Biochemist: The target is an S4 domain-containing protein from Erythrobacteraceae: MRIDKLLWQLRLTRSRSLAHGLVEAGHVRRNGTRVVRASQDVAIGDTLTIPLPGGVRVIELVAYPVRRGPPAEARACYRALDPHPVRGIAAGEDQPPERGHP

The starting nanobody is: QVKLQESGGGLVQPGGSLRLSCASSVPISSLIVMGWYRQAPGKQRELVAGIYSIGITYYADSVKGRFTISRDDAKNTVFLQMNSLTTEDTAVYYCNALDYDGDNPVFYWGQGTQVTVSS

Backbone model:
């Protein structure tokens, strides 16, 4: 399944054009390797790294979505992995917005 | 190493406007996304607006239509134009950037600039 449609159907991006742009800019990684084409096929078992303004998402694909359905349907298609530790370089680290352990 | 420097904060009356700037020590075209967070006293830090290297923007619902994020690649600077300010916008505003450091995504933060909306 091509990566741009996949990211949009999984609700990992709010629009298909954002998914397309992030992939074409080389910002999305598949199995640790930069994806260079929005048409790149993603296989079940692949790990994706998706940097977003709200945080970095790391997922393992476990099924193909059949549509852009409700959030619960989308979440059933992937396993969320632990996010990469955020390494901030700032005076006094990120003032904790929320102390939920993500 | 990315260093971010905010400016443009201050005291403003309700209904007023401010323009925040965030200068980067590296070309902003090389960063994945830049944005603005804010933290009011007693509240959690929240994402306000973001702009990707590709020009696509994001806004929190609370600021949509009032705030505009933009970038000037030649000046290595991101701007937040804040219009129609209310007391609910009073916070420390932080500039933020995301980029890869090798294989790891890393957030970089500025030190923050105070915005106070008061009659």
């Amino acid at each position: 399944m091509r990566i741009d449609k996949l990211l949009w159907q999984l609700r990992l991006t709010r629009s298909r054009s954002l998914a397309h742009g992030l992939v074409e800019a080389g910002h999305v990684r598949r199995n640790g390797t930069r994806v260079v084409r929005a048409s790149q096929d993603v296989a079940i078992g692949d790990t994706l790294t998706i940097p977003l303004p709200g945080g970095v998402r790391v997922i393992e694909l476990v099924a193909y979505p059949v549509r852009r359905g409700p959030p619960a349907e989308a979440r059933a298609c992937y396993r969320a992995l632990d996010p990469h530790p955020v390494r901030g370089i700032a005076a006094g680290e990120d003032q904790p917005p929320e102390r939920g352990h993500p | 190493q990315v260093k971010l420097q905010e400016s443009g904060g201050g005291l403003v009356q309700p209904g007023g406007s401010l323009r925040l700037s965030c200068a980067s020590s590296v070309p902003i075209s090389s960063l994945i996304v830049m944005g603005w967070y804010r933290q009011a006293p007693g509240k959690q830090r929240e994402l306000v607006a973001g702009i990707y290297s590709i020009g696509i923007t994001y806004y929190a619902d609370s600021v949509k239509g009032r705030f505009t994020i933009s970038r000037d690649d030649a000046k290595n600077t991101v701007f937040l134009q804040m219009n129609s300010l209310t007391t609910e916008d009073t916070a420390v505003y932080y500039c933020n950037a995301l980029d890869y450091d090798g294989d790891n995504p890393v957030f970089y933060w500025g030190q923050g600039t105070q915005v106070t909306v008061s009659s």

Structural biologist: The structures here, and the binding verdicts drawn from them, are computed rather than measured.

Biochemist: Numbering sequentially along each chain, the first trial is I54L/Y100R. Would it outcompete the starting nanobody for the target?

Structural biologist: No, it is predicted to lose badly. The binder's I54, in CDR2, rests on target G21. Its Y100, in CDR3, hydrogen-bonds to the backbone of target H27 and lies against R29. The variant cannot be placed reliably. An arginine beside target R29 may be repelled, but either mutation could be responsible. The start remains the working design.

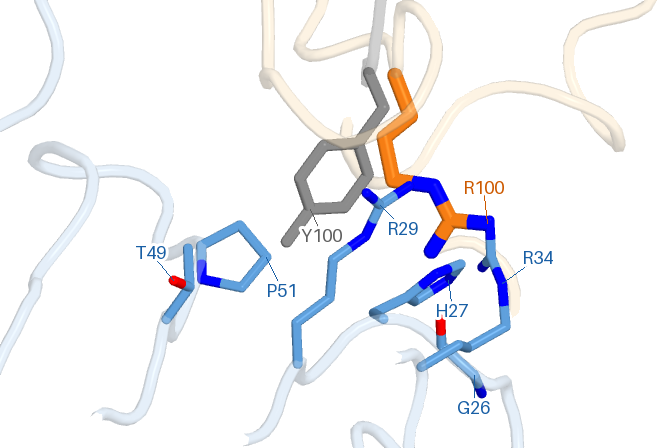
Y100R overlaid on the earlier pose, with the old side chain gray, the new one orange, and target residues including H27 and R29 blue. These views use one predicted model apiece and draw its polar contacts as dashes; the description keeps to bonds found in a majority of the models.

Biochemist: What does I32N do to binding?

Structural biologist: Negative, by prediction. The binder's I32, in CDR1, sits against target H27 and P51, and with asparagine no dependable pose emerges. A polar amide probably makes a poor partner for the proline's nonpolar ring.

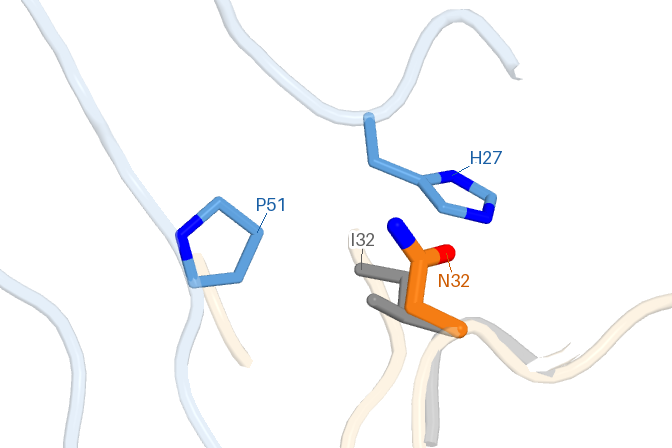
I32N overlaid on the earlier pose, beside target H27 and P51.

Biochemist: Would I32N/P105L be worth keeping?

Structural biologist: No, predicted binding falls steeply. Besides altering position 32, it replaces a CDR3 proline that touches target V56 and H84. The pair fares worse than I32N alone, but without a trustworthy pose the contacts cannot say why.

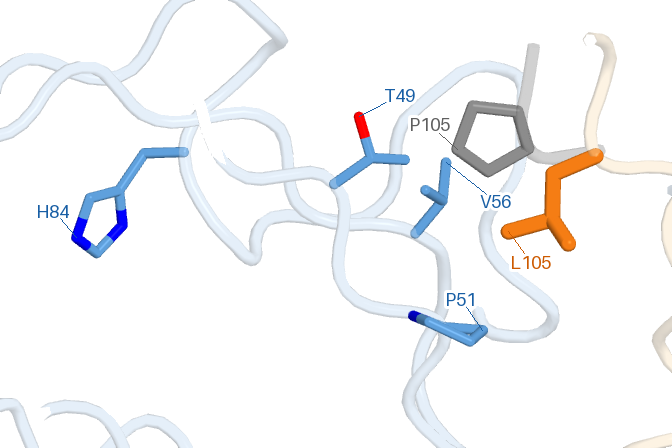
P105L near target P51, V56 and H84.

Biochemist: Would T57L/Y100Q outcompete the working design?

Structural biologist: No, it is expected to lose by a wide margin, and its placement is uncertain. The binder's T57, in CDR2, hydrogen-bonds to target R14 through its backbone, which leucine could in principle do too. That makes losing the aromatic ring against target R29 my suspect, though the trial doesn't isolate it.

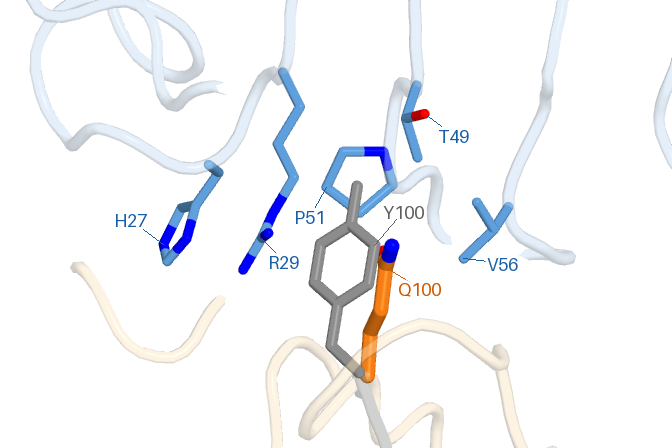
Y100Q near target H27, R29, T49 and P51.

Biochemist: What's the effect of Y58D/V106R?

Structural biologist: Neutral, in the prediction. The binder's Y58, in CDR2, leans on target R14; aspartate keeps that contact and adds a salt bridge as the pose shifts. In CDR3, V106 only grazes target R87, and arginine finds no lasting partner. The new charge pair brings no net gain here, so neither mutation is kept.

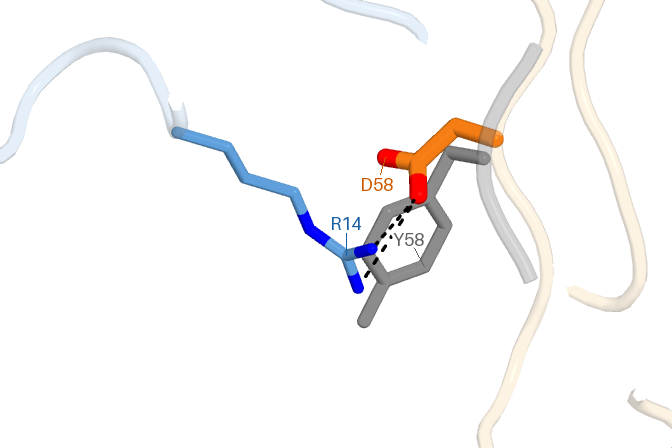
Y58D beside target R14.

Biochemist: If I32A/I56D were adopted, would it be worth keeping?

Structural biologist: Yes, modelled binding improves, and this becomes the working design. Alanine still touches target H27 and P51. In CDR2, D56 keeps isoleucine's contact with target L18 and adds a salt bridge to R14. The binder resettles: its V33 gains target P51 and L52, its I54 gains L18, and its Y58 leaves R14. A smaller residue at 32 may allow a closer fit, but the credit belongs to the pair.

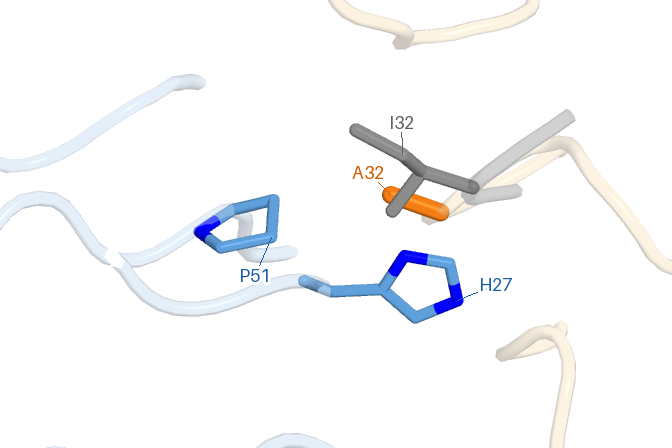
I32A beside target H27 and P51.

Biochemist: Would V33R/Y52R beat that new working design?

Structural biologist: No, it is predicted to fall far behind. The binder's V33, in CDR1, lies along target P51, L52 and P53, while its Y52, in CDR2, reaches from that same stretch to helix residues L18 and L22. The variant has no convincing pose, plausibly because long, charged side chains are costly to bury on so hydrophobic a patch.

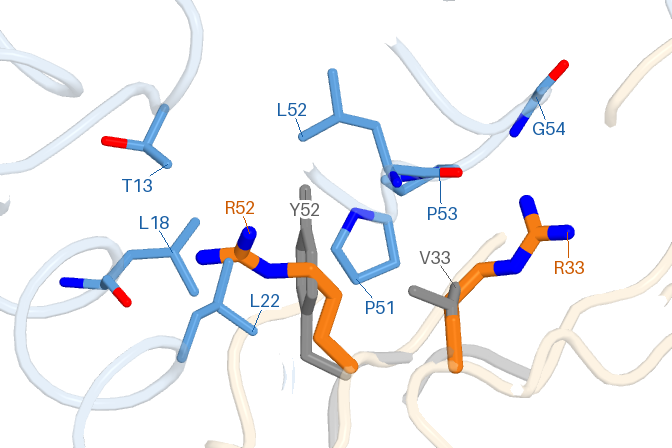
V33R/Y52R overlaid on the earlier pose, near target L18, L22, P51, L52 and P53.

Biochemist: And the effect of Y100W?

Structural biologist: Positive, as computed, so it is carried forward. Tryptophan keeps tyrosine's hydrogen bond to the target H27 backbone and its packing against H27 and R29, then extends to T49 and P51. The pose adjusts, bringing binder L98 onto target G55 and breaking the salt bridge between binder D56 and target R14. The broader ring seems to cover this surface better.

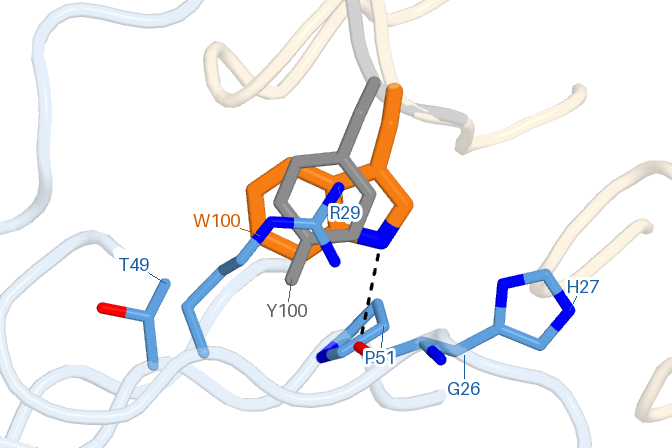
Y100W among target H27, R29, T49 and P51.

Biochemist: Is D101W/Y108D worth adopting?

Structural biologist: No, predicted binding declines. Both sit in CDR3. D101 forms a salt bridge with target R87, whereas tryptophan makes no consistent contact. Y108 rests on target I89, whereas aspartate merely brushes R99 in the shifted pose. Either loss could account for it.

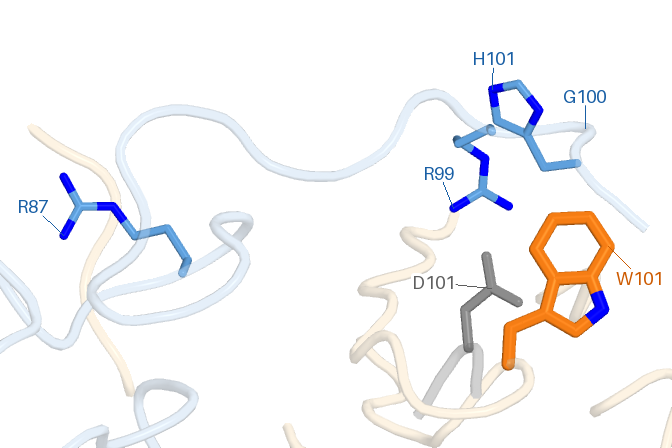
D101W near target R87, R99 and H101.

Biochemist: Would W100S/D103E outcompete the working design?

Structural biologist: No, it is expected to lose heavily. Serine gives up the ring spanning target H27, R29, T49 and P51, and glutamate lengthens the CDR3 side chain that pairs with R29. No reliable pose results. Losing the ring looks the more drastic change, but the effects aren't separated.

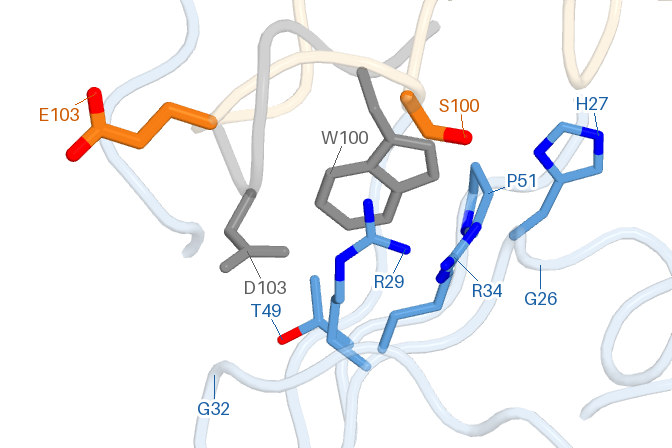
W100S/D103E overlaid on the earlier pose, near target H27, R29, T49 and P51.

Biochemist: What does W100Y/V106Y do to binding?

Structural biologist: The predicted effect is negative. Tyrosine at 100 holds on to target H27 and R29 but loses T49 and P51. At binder position 106, tyrosine keeps target R87 and trades I89 for G88. As the pose moves, binder L98 leaves target G55 and binder D56 regains its salt bridge. This looks like Y100W undone, although V106Y may contribute.

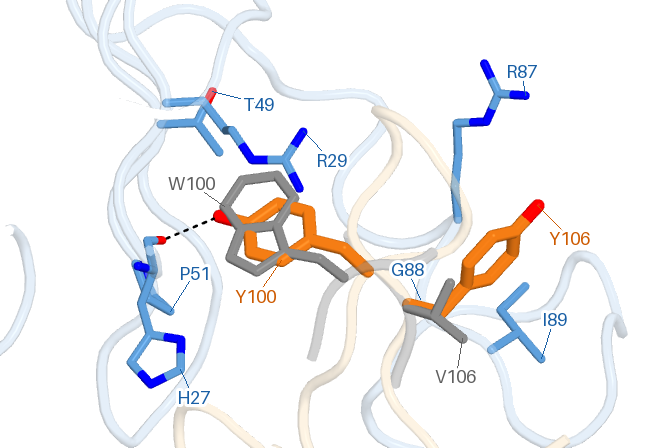
W100Y/V106Y with target H27, R29, P51, R87 and I89.

Biochemist: Would A32D be worth keeping?

Structural biologist: No, computed binding drops sharply. Alanine fits against target H27 and P51; with aspartate, the binder has no well-defined placement. A carboxylate there would probably have to shed water with little compensation.

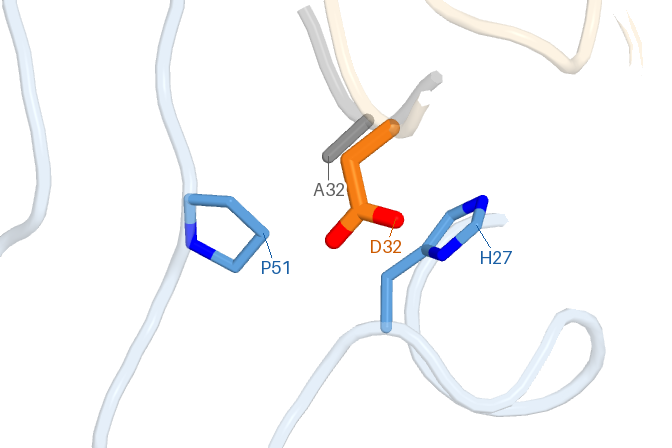
A32D beside target H27 and P51.

Biochemist: Would A32S/T57W win against the working design?

Structural biologist: No, it is predicted to lose. Serine keeps alanine's contacts and adds a hydrogen bond to target H27. Tryptophan preserves threonine's backbone bond to target R14, and binder D56 pairs with R14 again. The contacts therefore don't explain the decline. Polarity at 32 or bulk at 57 may carry a cost.

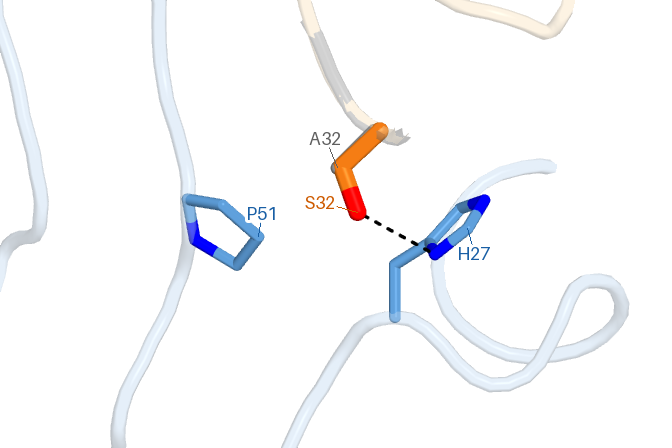
A32S beside target H27 and P51, with the old binder overlaid on the new pose.

Biochemist: What's the effect of D103Y?

Structural biologist: Negative, and strongly so in the prediction. Aspartate's salt bridge with target R29 gives way to a glancing touch from tyrosine, and binder W100 slips off target P51. As a lone mutation, it is good evidence that a compact acid suits this spot.

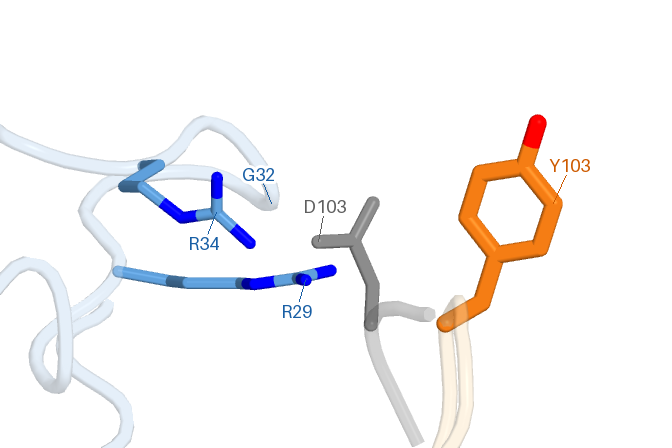
D103Y near target R29, G32 and R34.

Biochemist: If F107H were adopted, would it be worth keeping?

Structural biologist: Yes, modelled binding improves, so it joins the working design. F107, in CDR3, lies against target G55 and V86, with backbone hydrogen bonds to R87 and I89. Histidine only skims target G55 and V56, while the pose shifts and the binder's framework L47 gains target G54. The local contacts don't explain the gain; perhaps the binder sits better overall.

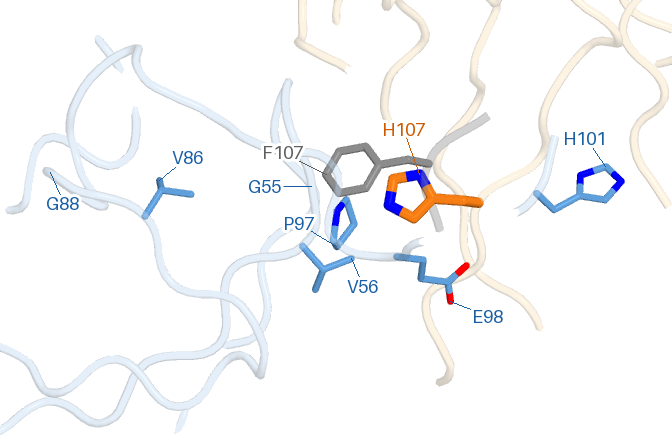
F107H near target G55, V56 and V86.

Biochemist: With H107 in place, would W100Y alone outcompete the working design?

Structural biologist: No, it is expected to lose. Here tyrosine reaches the same target residues as tryptophan and keeps the bond to the H27 backbone. The pose changes, with binder S53 settling against target H27 and binder L47 leaving target G54. Tryptophan's advantage may lie in how fully it covers those neighbours.

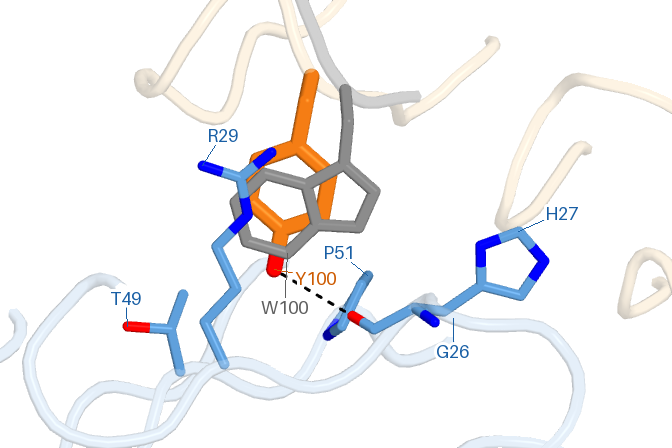
W100Y among target H27, R29, T49 and P51.

Biochemist: What's the effect of I28V/P105L?

Structural biologist: Positive, by prediction, and both are kept. Binder position 28, in CDR1, has no persistent target contact before or after. P105 touches target V56, and leucine adds P51. In the shifted pose, binder L98 leaves target V56 and binder W100 leaves target P51. Leucine's nonpolar reach is the likelier cause, though I28V could act indirectly. P105L fares badly alongside I32N, so any benefit may depend on context.

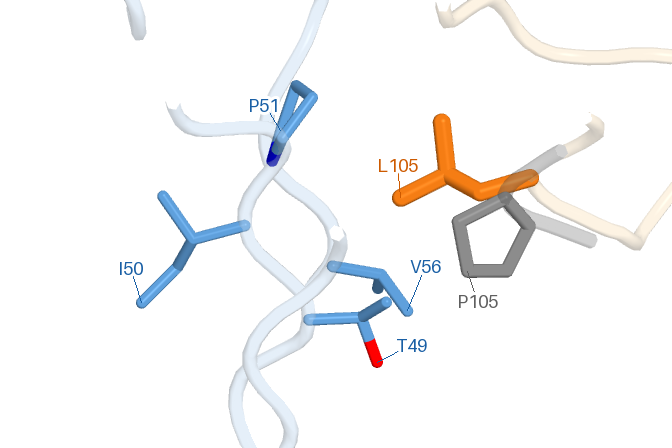
P105L near target T49, P51 and V56.

Biochemist: Which design comes out best overall?

Structural biologist: The one carrying I28V/I32A/I56D/Y100W/P105L/F107H, which has a confidently modelled interface and is predicted to bind far better than the start: QVKLQESGGGLVQPGGSLRLSCASSVPVSSLAVMGWYRQAPGKQRELVAGIYSIGDTYYADSVKGRFTISRDDAKNTVFLQMNSLTTEDTAVYYCNALDWDGDNLVHYWGQGTQVTVSS

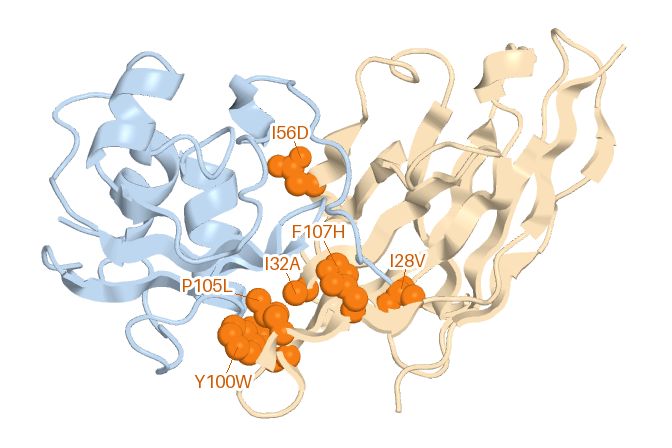
The whole final complex, with the target pale blue, the binder pale orange, and side chains that differ from the start as orange spheres.

Biochemist: So what does this target want from a binder?

Structural biologist: The predictions favor nonpolar cover for target L18, L22 and the stretch from P51 to V56, supplied by binder A32, V33, L47, Y52, I54, L98 and L105. At binder position 32 they lean toward something small and nonpolar. Around target H27 and R29, they favor a broad aromatic that can donate a hydrogen bond at binder position 100, tryptophan over tyrosine, with aspartate at 103 to pair with R29. At binder position 107, they prefer histidine to phenylalanine.

Target R14 takes a backbone hydrogen bond from binder T57 and a salt bridge from binder D56, though that bridge comes and goes without tracking the outcome.

On the binder, the predictions argue against asparagine or aspartate at 32 and tyrosine at 103. Less directly, since those mutations come in pairs, they also discourage arginines at 33 and 52 and giving up the aromatic ring at 100.